Designing a nanobody against a glyoxalase/bleomycin resistance-like protein

The target is a glyoxalase/bleomycin resistance-like N-terminal domain-containing protein from Actinomycetes, possibly represented here by a single domain. The site spans several strands, adjoining loops and a helix, and mixes hydrophobic and charged side chains.

Target sequence: MTTIDHVTLEVADPAAAAGFYASLGLEERVRVRSGAPATGFSGFTLSLVASQPSTVDALVAAAVEAGATVLKPASKSLWGYGGVVTAPDGTIVTFASSSKKDTGPATRQVDDVVLQLGVDDVAASRQFYADHGFTVAKSFGRKYVEFDTGAVTLTLNRRKSLAKVAGVDPDGSDAHGVVIGGADGAFTDPDGFRWES

Starting nanobody (VHH) sequence: EVQLVESGGGVVQPGRSLRLSCAASGFTFSEYVMHWVRQAPGKGLEWIGWIDPDGKTKYNPSLKSLVTISRDDSTNTLYLQMNSLRAEDTAIYYCARSEPIFFMGPIDYWGKGTLVTVSS

This is the structural model for those sequences.
Amino acid sequence: MTTIDHVTLEVADPAAAAGFYASLGLEERVRVRSGAPATGFSGFTLSLVASQPSTVDALVAAAVEAGATVLKPASKSLWGYGGVVTAPDGTIVTFASSSKKDTGPATRQVDDVVLQLGVDDVAASRQFYADHGFTVAKSFGRKYVEFDTGAVTLTLNRRKSLAKVAGVDPDGSDAHGVVIGGADGAFTDPDGFRWES
Amino acid sequence: EVQLVESGGGVVQPGRSLRLSCAASGFTFSEYVMHWVRQAPGKGLEWIGWIDPDGKTKYNPSLKSLVTISRDDSTNTLYLQMNSLRAEDTAIYYCARSEPIFFMGPIDYWGKGTLVTVSS
């Protein structure tokens, strides 16, 4: 069973980026190193899952205090609560709760970290990752795949759908600015997403 | 062309049950998350629940004990079973679809709705 321990972001200013993710309690799962950032949409998002709306609000406030720019203000949807920011390094970070109501005091607890990859062909990428030992948790035809990957949850999404939810133009380079850690050996997936042991 | 057509609405007495249907066409029904949403007169939209392609459901907690959503991918049909109807359940009931992503994307198509009137 293949797991993801962390993601490494390739950023222009690693010290600033490291400080940002540390302020959200993510320093173990989100690492940084110097590298060229993506041009346009990087092809992925990080989603932080909270248990309730007030915790989403607290996380968004913490992100803004640490230098993020709000892309979509946190607000109710028909079935949940969420918002989108751009981290100082350019990474799109989403915050979400499937609950529309608070059940306790606000915290800053992040329940799950989700790496959402925007891919060209979800079915082909599903097979690629299955051949590399990843366990499928959910698979919705040619639209969505979720893997059981431990500390960081991996999902495959159609690129245009991912961009739309994030509120950004889907256009961008194939240079994604992220490397995913925890696989057996190094490889690159069909969309150019890189993996390291 | 994407079409969602609800049926089964009408006047029903309090305490009765009603099943609504939504016929889908113009897309691969089995690949989408489907929703029921209602709007009572003079009120905002109230989400009832969704059902994903695996058949897993999630409901508005205030309605959870009163409703059941099911789907039949062989006939491209979404269902809403409602029990113990009350006057406050009078509403236009909409079938809707969304792309499946980790946190569900926005609804991209709505049916025209079917009116349910709960009246003695």
């Amino acid at each position: 069973m293949t797991t993801i321990d962390h993601v490494t972001l390739e950023v222009a200013d690693p010290a600033a980026a490291a400080g940002f993710y540390a302020s959200l309690g993510l320093e173990e799962r989100v690492r940084v190193r110097s590298g060229a950032p993506a041009t346009g949409f990087s092809g992925f998002t990080l989603s932080l899952v909270a248990s309730q709306p007030s915790t989403v609000d607290a996380l968004v406030a913490a992100a803004v205090e640490a230098g993020a720019t709000v892309l979509k203000p946190a607000s109710k949807s028909l079935w949940g609560y969420g918002g989108v920011v751009t981290a100082p390094d350019g990474t799109i970070v989403t915050f979400a709760s499937s609950s529309k109501k608070d059940t306790g005091p606000a915290t800053r607890q992040v329940d799950d970290v989700v790496l959402q990859l925007g891919v060209d062909d979800v079915a082909a990428s599903r097979q690629f990752y299955a051949d590399h030992g990843f366990t499928v948790a959910k698979s919705f035809g040619r639209k969505y795949v979720e893997f059981d990957t431990g500390a960081v949850t991996l999902t495959l999404n159609r690129r245009k759908s991912l961009a739309k939810v994030a509120g950004v133009d889907p256009d961008g380079s194939d240079a994604h600015g992220v490397v995913i850690g925890g696989a057996d050996g190094a490889f690159t997936d069909p969309d150019g997403f890189r993996w390291e042991s | 062309e994407v079409q969602l057509v609800e049926s089964g609405g009408g006047v029903v007495q309090p305490g009765r049950s009603l099943r609504l249907s939504c016929a889908a066409s113009g897309f691969t029904f089995s690949e989408y998350v489907m929703h029921w949403v209602r709007q009572a007169p003079g009120k905002g939209l109230e989400w009832i629940g969704w059902i994903d392609p695996d058949g897993k459901t999630k409901y508005n907690p205030s309605l959870k004990s009163l409703v059941t959503i099911s789907r039949d991918d062989s006939t491209n049909t979404l269902y809403l079973q409602m029990n113990s109807l009350r006057a406050e359940d009078t509403a236009i009931y909409y079938c809707a679809r969304s792309e499946p992503i980790f946190f569900m994307g926005p609804i991209d198509y709505w049916g025209k709705g079917t009116l349910v009137t709960v009246s003695s």

All structures and binding effects described here come from computation rather than experiment. Numbering runs sequentially along each chain and follows no antibody scheme.

Round 1. Within the binder, p.Asp52Met leaves predicted affinity essentially unchanged. Both side chains at this CDR2 position rest against target Phe140, suggesting that this contact needs no charge. The starting design is kept.

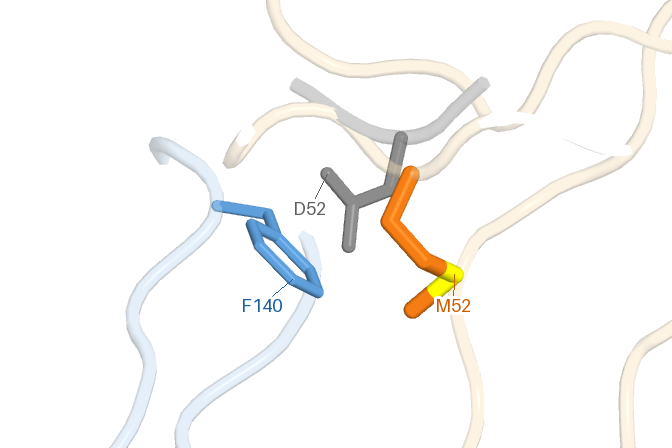
Binder p.Asp52Met beside target Phe140, with the old side chain gray, the new one orange and target residues blue. In every panel, a dashed line is a polar contact in that particular model; the text goes by what most predictions agree on, which may be fewer bonds.

Round 2. With p.Phe102Lys, predicted binding goes up. The CDR3 phenylalanine lies against target Val49, Val114 and Tyr144. Lysine keeps the Val114 contact and forms a salt bridge with target Glu146, although it approaches the like charge of target Lys138. Binder Trp50 and Met104 also gain contacts with target Trp79 and Val165, respectively. The charge pair and added packing may together outweigh the lost ring contacts in this background. This becomes the best design so far.

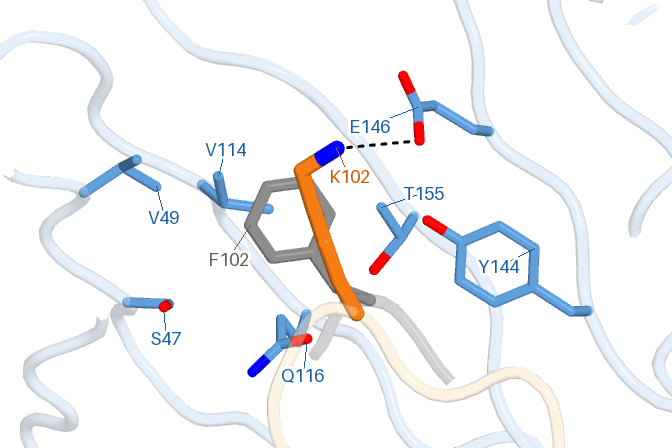
Binder p.Phe102Lys among target Val49, Val114, Tyr144 and Glu146.

Round 3. Per the model, p.Glu99Trp probably leaves recognition of the target intact. This CDR3 position trades a hydrogen bond to target Ser161 for packing along the helix at Ser161, Lys164 and Val165. The exchange appears to balance out, and glutamate stays.

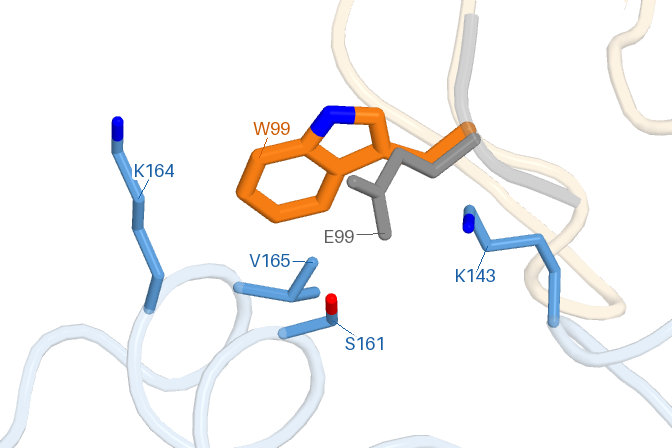
Binder p.Glu99Trp near target Lys143, Ser161, Lys164 and Val165.

Round 4. Introduced into the binder, p.Met104Leu conserves predicted affinity. Leucine preserves this CDR3 residue's contact with target Val165 and also reaches Gly82 and Thr94 on the strands. The extra packing brings no evident benefit, and the substitution is set aside.

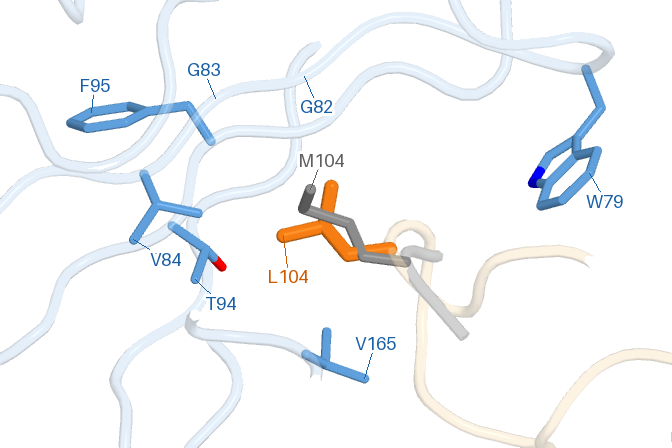
Binder p.Met104Leu near target Gly82, Thr94 and Val165.

Round 5. Following p.Glu31Asp/p.Asp54Gly/p.Met104Leu, the target is expected to be bound far worse than by the best design so far. Beforehand, CDR1 Glu31 touches target Gly141 and Lys143 and hydrogen-bonds to the Arg142 backbone, while CDR2 Asp54 meets target Phe140. The variant cannot be placed reliably and is dropped. Since Leu104 alone is tolerated, suspicion falls on the other two substitutions or the combination.

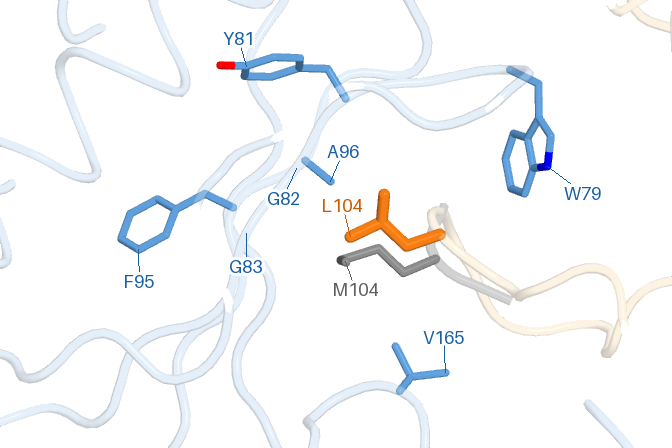
Binder p.Met104Leu near target Trp79, Tyr81 and Val165.

Round 6. In terms of predicted binding, p.Met104Phe is neither a gain nor a loss. The ring retains target Val165 and adds Gly82 and Ala96, while binder Phe103 loses target Ser98. This position seems to accept varied hydrophobic shapes, and methionine stays.

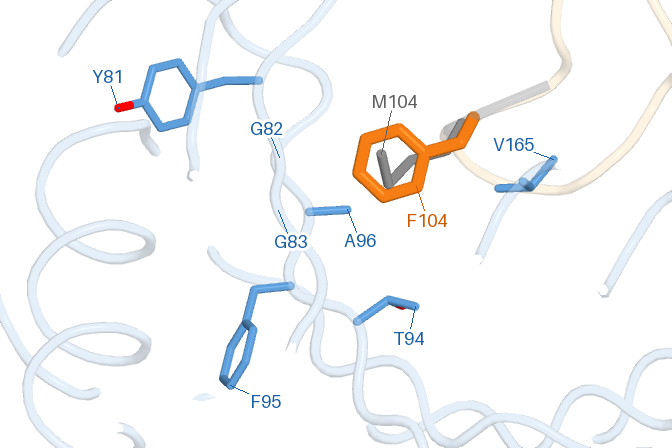
Binder p.Met104Phe near target Gly82, Ala96 and Val165.

Round 7. Within the binder, p.Glu31Asn sharply decreases predicted affinity. No dependable complex emerges, and glutamate is kept. Asparagine, like the aspartate of round 5, is shorter than glutamate, so reaching the backbone of target Arg142 may require the longer side chain.

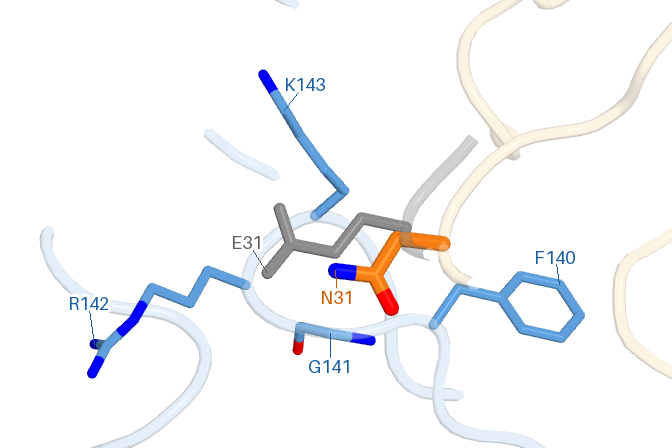
Binder p.Glu31Asn beside target Gly141, Arg142 and Lys143.

Round 8. With p.Asp54Gly/p.Lys56Ser/p.Met104Leu, computed binding goes up. In CDR2, Gly54 gives up most of the contact with target Phe140, and Ser56, which has no stable partner, replaces a positive charge near target Lys138. Binder Leu104 still meets target Val165, and binder Lys102 no longer sits close to target Lys138. Relief of repulsion is plausible, although this round alone cannot separate the substitutions. All three are carried forward.

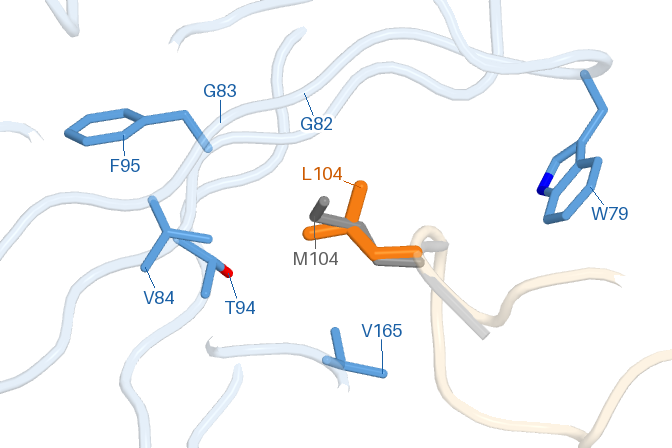
Binder p.Met104Leu near target Gly82, Val84 and Val165.

Round 9. Per the model, p.Asp52Thr probably impairs recognition severely. Binder Asp52 now pairs with target Lys138 as well as touching Phe140, whereas the threonine variant has no trustworthy placement and is discarded. Methionine is tolerated in round 1, so either the salt bridge matters more in this background or the branched threonine may fit poorly.

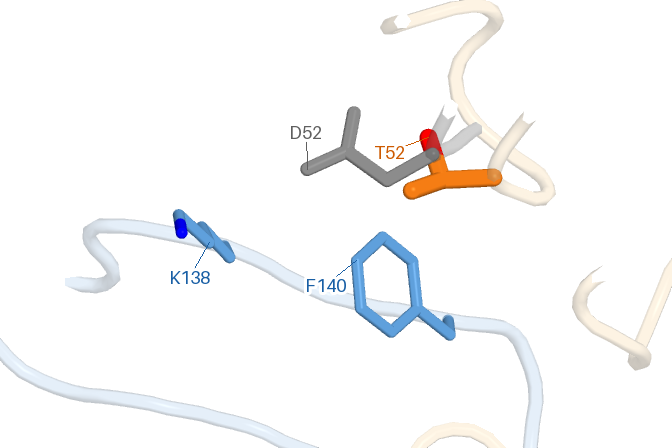
Binder p.Asp52Thr beside target Lys138 and Phe140.

Round 10. Introduced together, p.Gly54Asp/p.Lys102Phe/p.Leu104Met conserve predicted affinity. Binder Asp54 regains target Phe140, Phe102 exchanges the Glu146 salt bridge for target Ser47 and Val49, and Met104 only grazes target Val165. The variant is not adopted, but it differs from the start only by Ser56, which supports removal of Lys56 as a useful change.

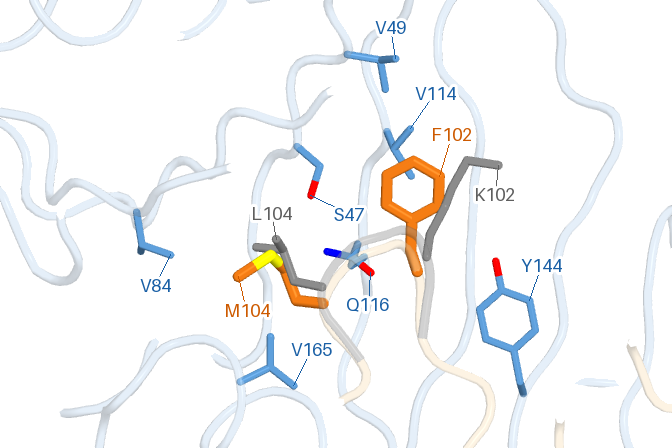
Binder p.Lys102Phe/p.Leu104Met near target Ser47, Val49, Val114 and Val165.

Round 11. Following p.Gly54Arg/p.Glu99Phe/p.Ile101Leu, binding is expected to be far worse than with the best design so far. Beforehand, binder Glu99 bonds with target Lys143 and Ser161, and CDR3 Ile101 leans on target Ser161 and Val165. The variant yields no reliable complex and is dropped. Adding a positive charge and removing a negative one near a basic surface may be responsible, but no substitution can be singled out.

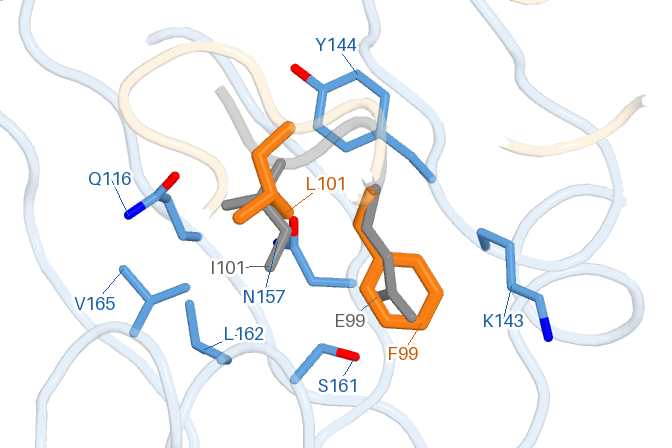
Binder p.Glu99Phe/p.Ile101Leu near target Lys143, Ser161 and Val165.

Round 12. In terms of modelled binding, p.Gly105Pro is neither a gain nor a loss. The CDR3 glycine only brushes target Trp79 and Val165. Proline settles against Trp79, but binder Glu99 loses its salt bridge to target Lys143 and Leu104 loses target Val165. These effects may cancel, and glycine stays.

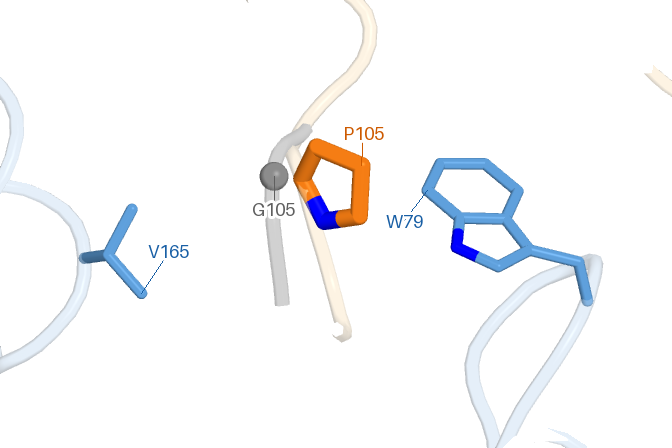
Binder p.Gly105Pro near target Trp79 and Val165.

Round 13. Within the binder, p.Ser30Asn/p.Lys102Phe/p.Leu104Met does not appreciably alter predicted affinity. Neither residue at CDR1 position 30 steadily engages the target. Binder Phe102 trades target Glu146 for Val49, and position 104 shifts from target Val165 to Tyr81 and Gly82. As in round 10, packing seems able to replace the salt bridge. The variant is not kept.

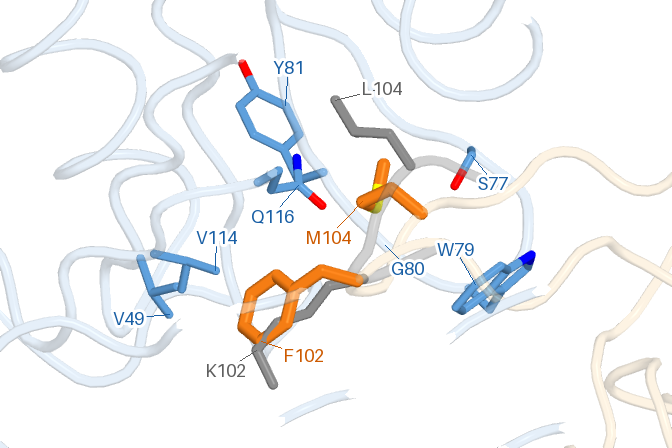
Binder p.Lys102Phe/p.Leu104Met near target Val49, Tyr81 and Val114.

Round 14. With p.Gly105Tyr, predicted binding goes up greatly. Tyrosine lies against target Trp79, which glycine scarcely reaches. Binder Lys58 also meets Trp79, Ile101 reaches target Leu162, and the Lys102 backbone hydrogen-bonds to target Gln116, while some contacts, including binder His35 with Trp79, disappear. Proline touches Trp79 without benefit, so the gain may reflect the broad aromatic ring or the accompanying rearrangement. Tyr105 is carried forward.

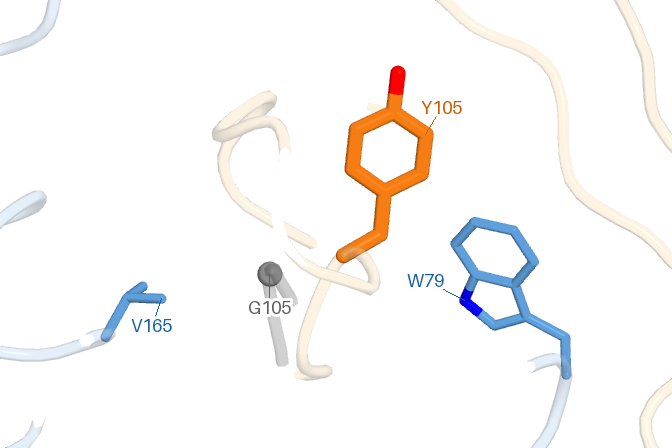
Binder p.Gly105Tyr near target Trp79 and Val165.

Round 15. Per the model, p.Pro100Tyr probably impairs recognition severely. The CDR3 proline nestles against target Phe140, Lys143 and Tyr144. Tyrosine keeps both aromatic partners and hydrogen-bonds to target Lys138, but loses Lys143, while binder Leu45, Trp50 and Lys58 lose contacts with the target loop at Leu78 and Trp79. The compact, rigid proline may help seat the whole binder, and it is retained.

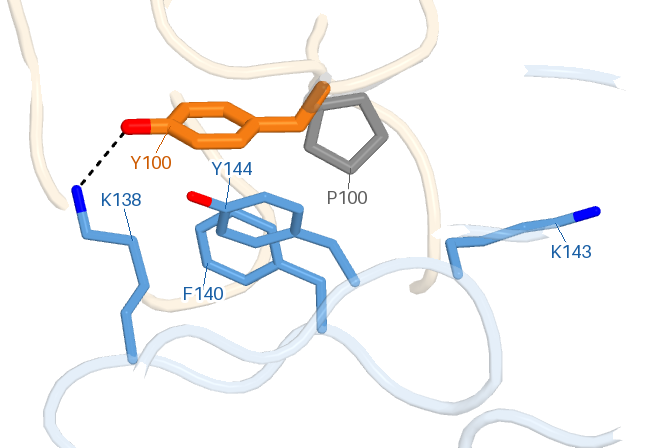
Binder p.Pro100Tyr among target Lys138, Phe140, Lys143 and Tyr144.

Round 16. Introduced together, p.Gly55Ser/p.Tyr105Pro/p.Pro106Glu strongly compromise predicted affinity. CDR2 position 55 has no lasting contact either way. In CDR3, Pro105 still touches target Trp79, and Glu106 replaces a glancing contact with target Val165 by a salt bridge to Lys72, but the hydrogen bond to target Gln116 disappears. Loss of the tyrosine is a plausible cause given rounds 12 and 14, though the other substitutions may contribute. The variant is dropped.

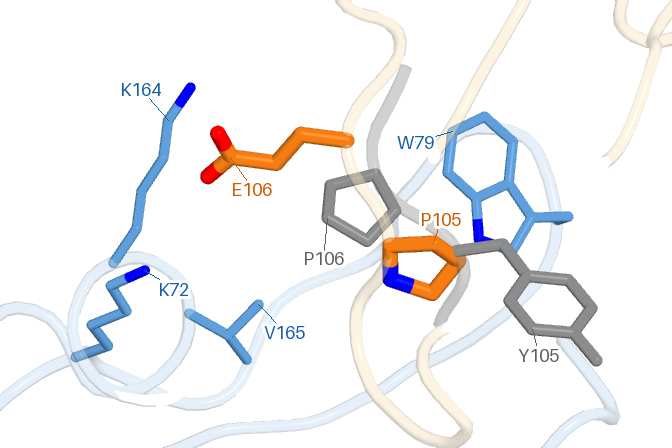
Binder p.Tyr105Pro/p.Pro106Glu near target Lys72, Trp79 and Val165.

The best design overall comes from round 14 and carries p.Asp54Gly/p.Lys56Ser/p.Phe102Lys/p.Met104Leu/p.Gly105Tyr. It is predicted to bind far better than the start, with a confidently modelled interface.

Final sequence: EVQLVESGGGVVQPGRSLRLSCAASGFTFSEYVMHWVRQAPGKGLEWIGWIDPGGSTKYNPSLKSLVTISRDDSTNTLYLQMNSLRAEDTAIYYCARSEPIKFLYPIDYWGKGTLVTVSS

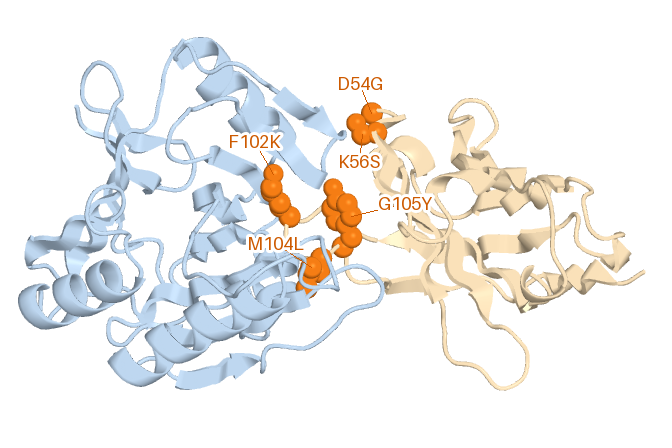
The final complex, with the target pale blue, the binder pale orange and side chains that differ from the start as orange spheres.

The predictions favor a binder that surrounds target Leu78 and Trp79 with large side chains, notably Tyr105, supported by Trp47, Trp50 and Trp110. Binder Phe103 and Leu104 cover the neighboring strands, and Ile101 meets the helix. Position 104 accepts methionine, leucine or phenylalanine. Position 102 takes lysine paired with target Glu146, although phenylalanine does about as well in variants carrying Ser56 and Met104.

Along the basic target stretch from Lys138 to Lys143, the predictions favor the binder's long Glu31, compact Pro100 and acidic Asp52, with an uncharged residue at 56. They disfavor shortening residue 31, threonine at 52 and tyrosine at 100. A new hydrogen bond or salt bridge does not ensure better predicted binding, particularly when contacts elsewhere are lost.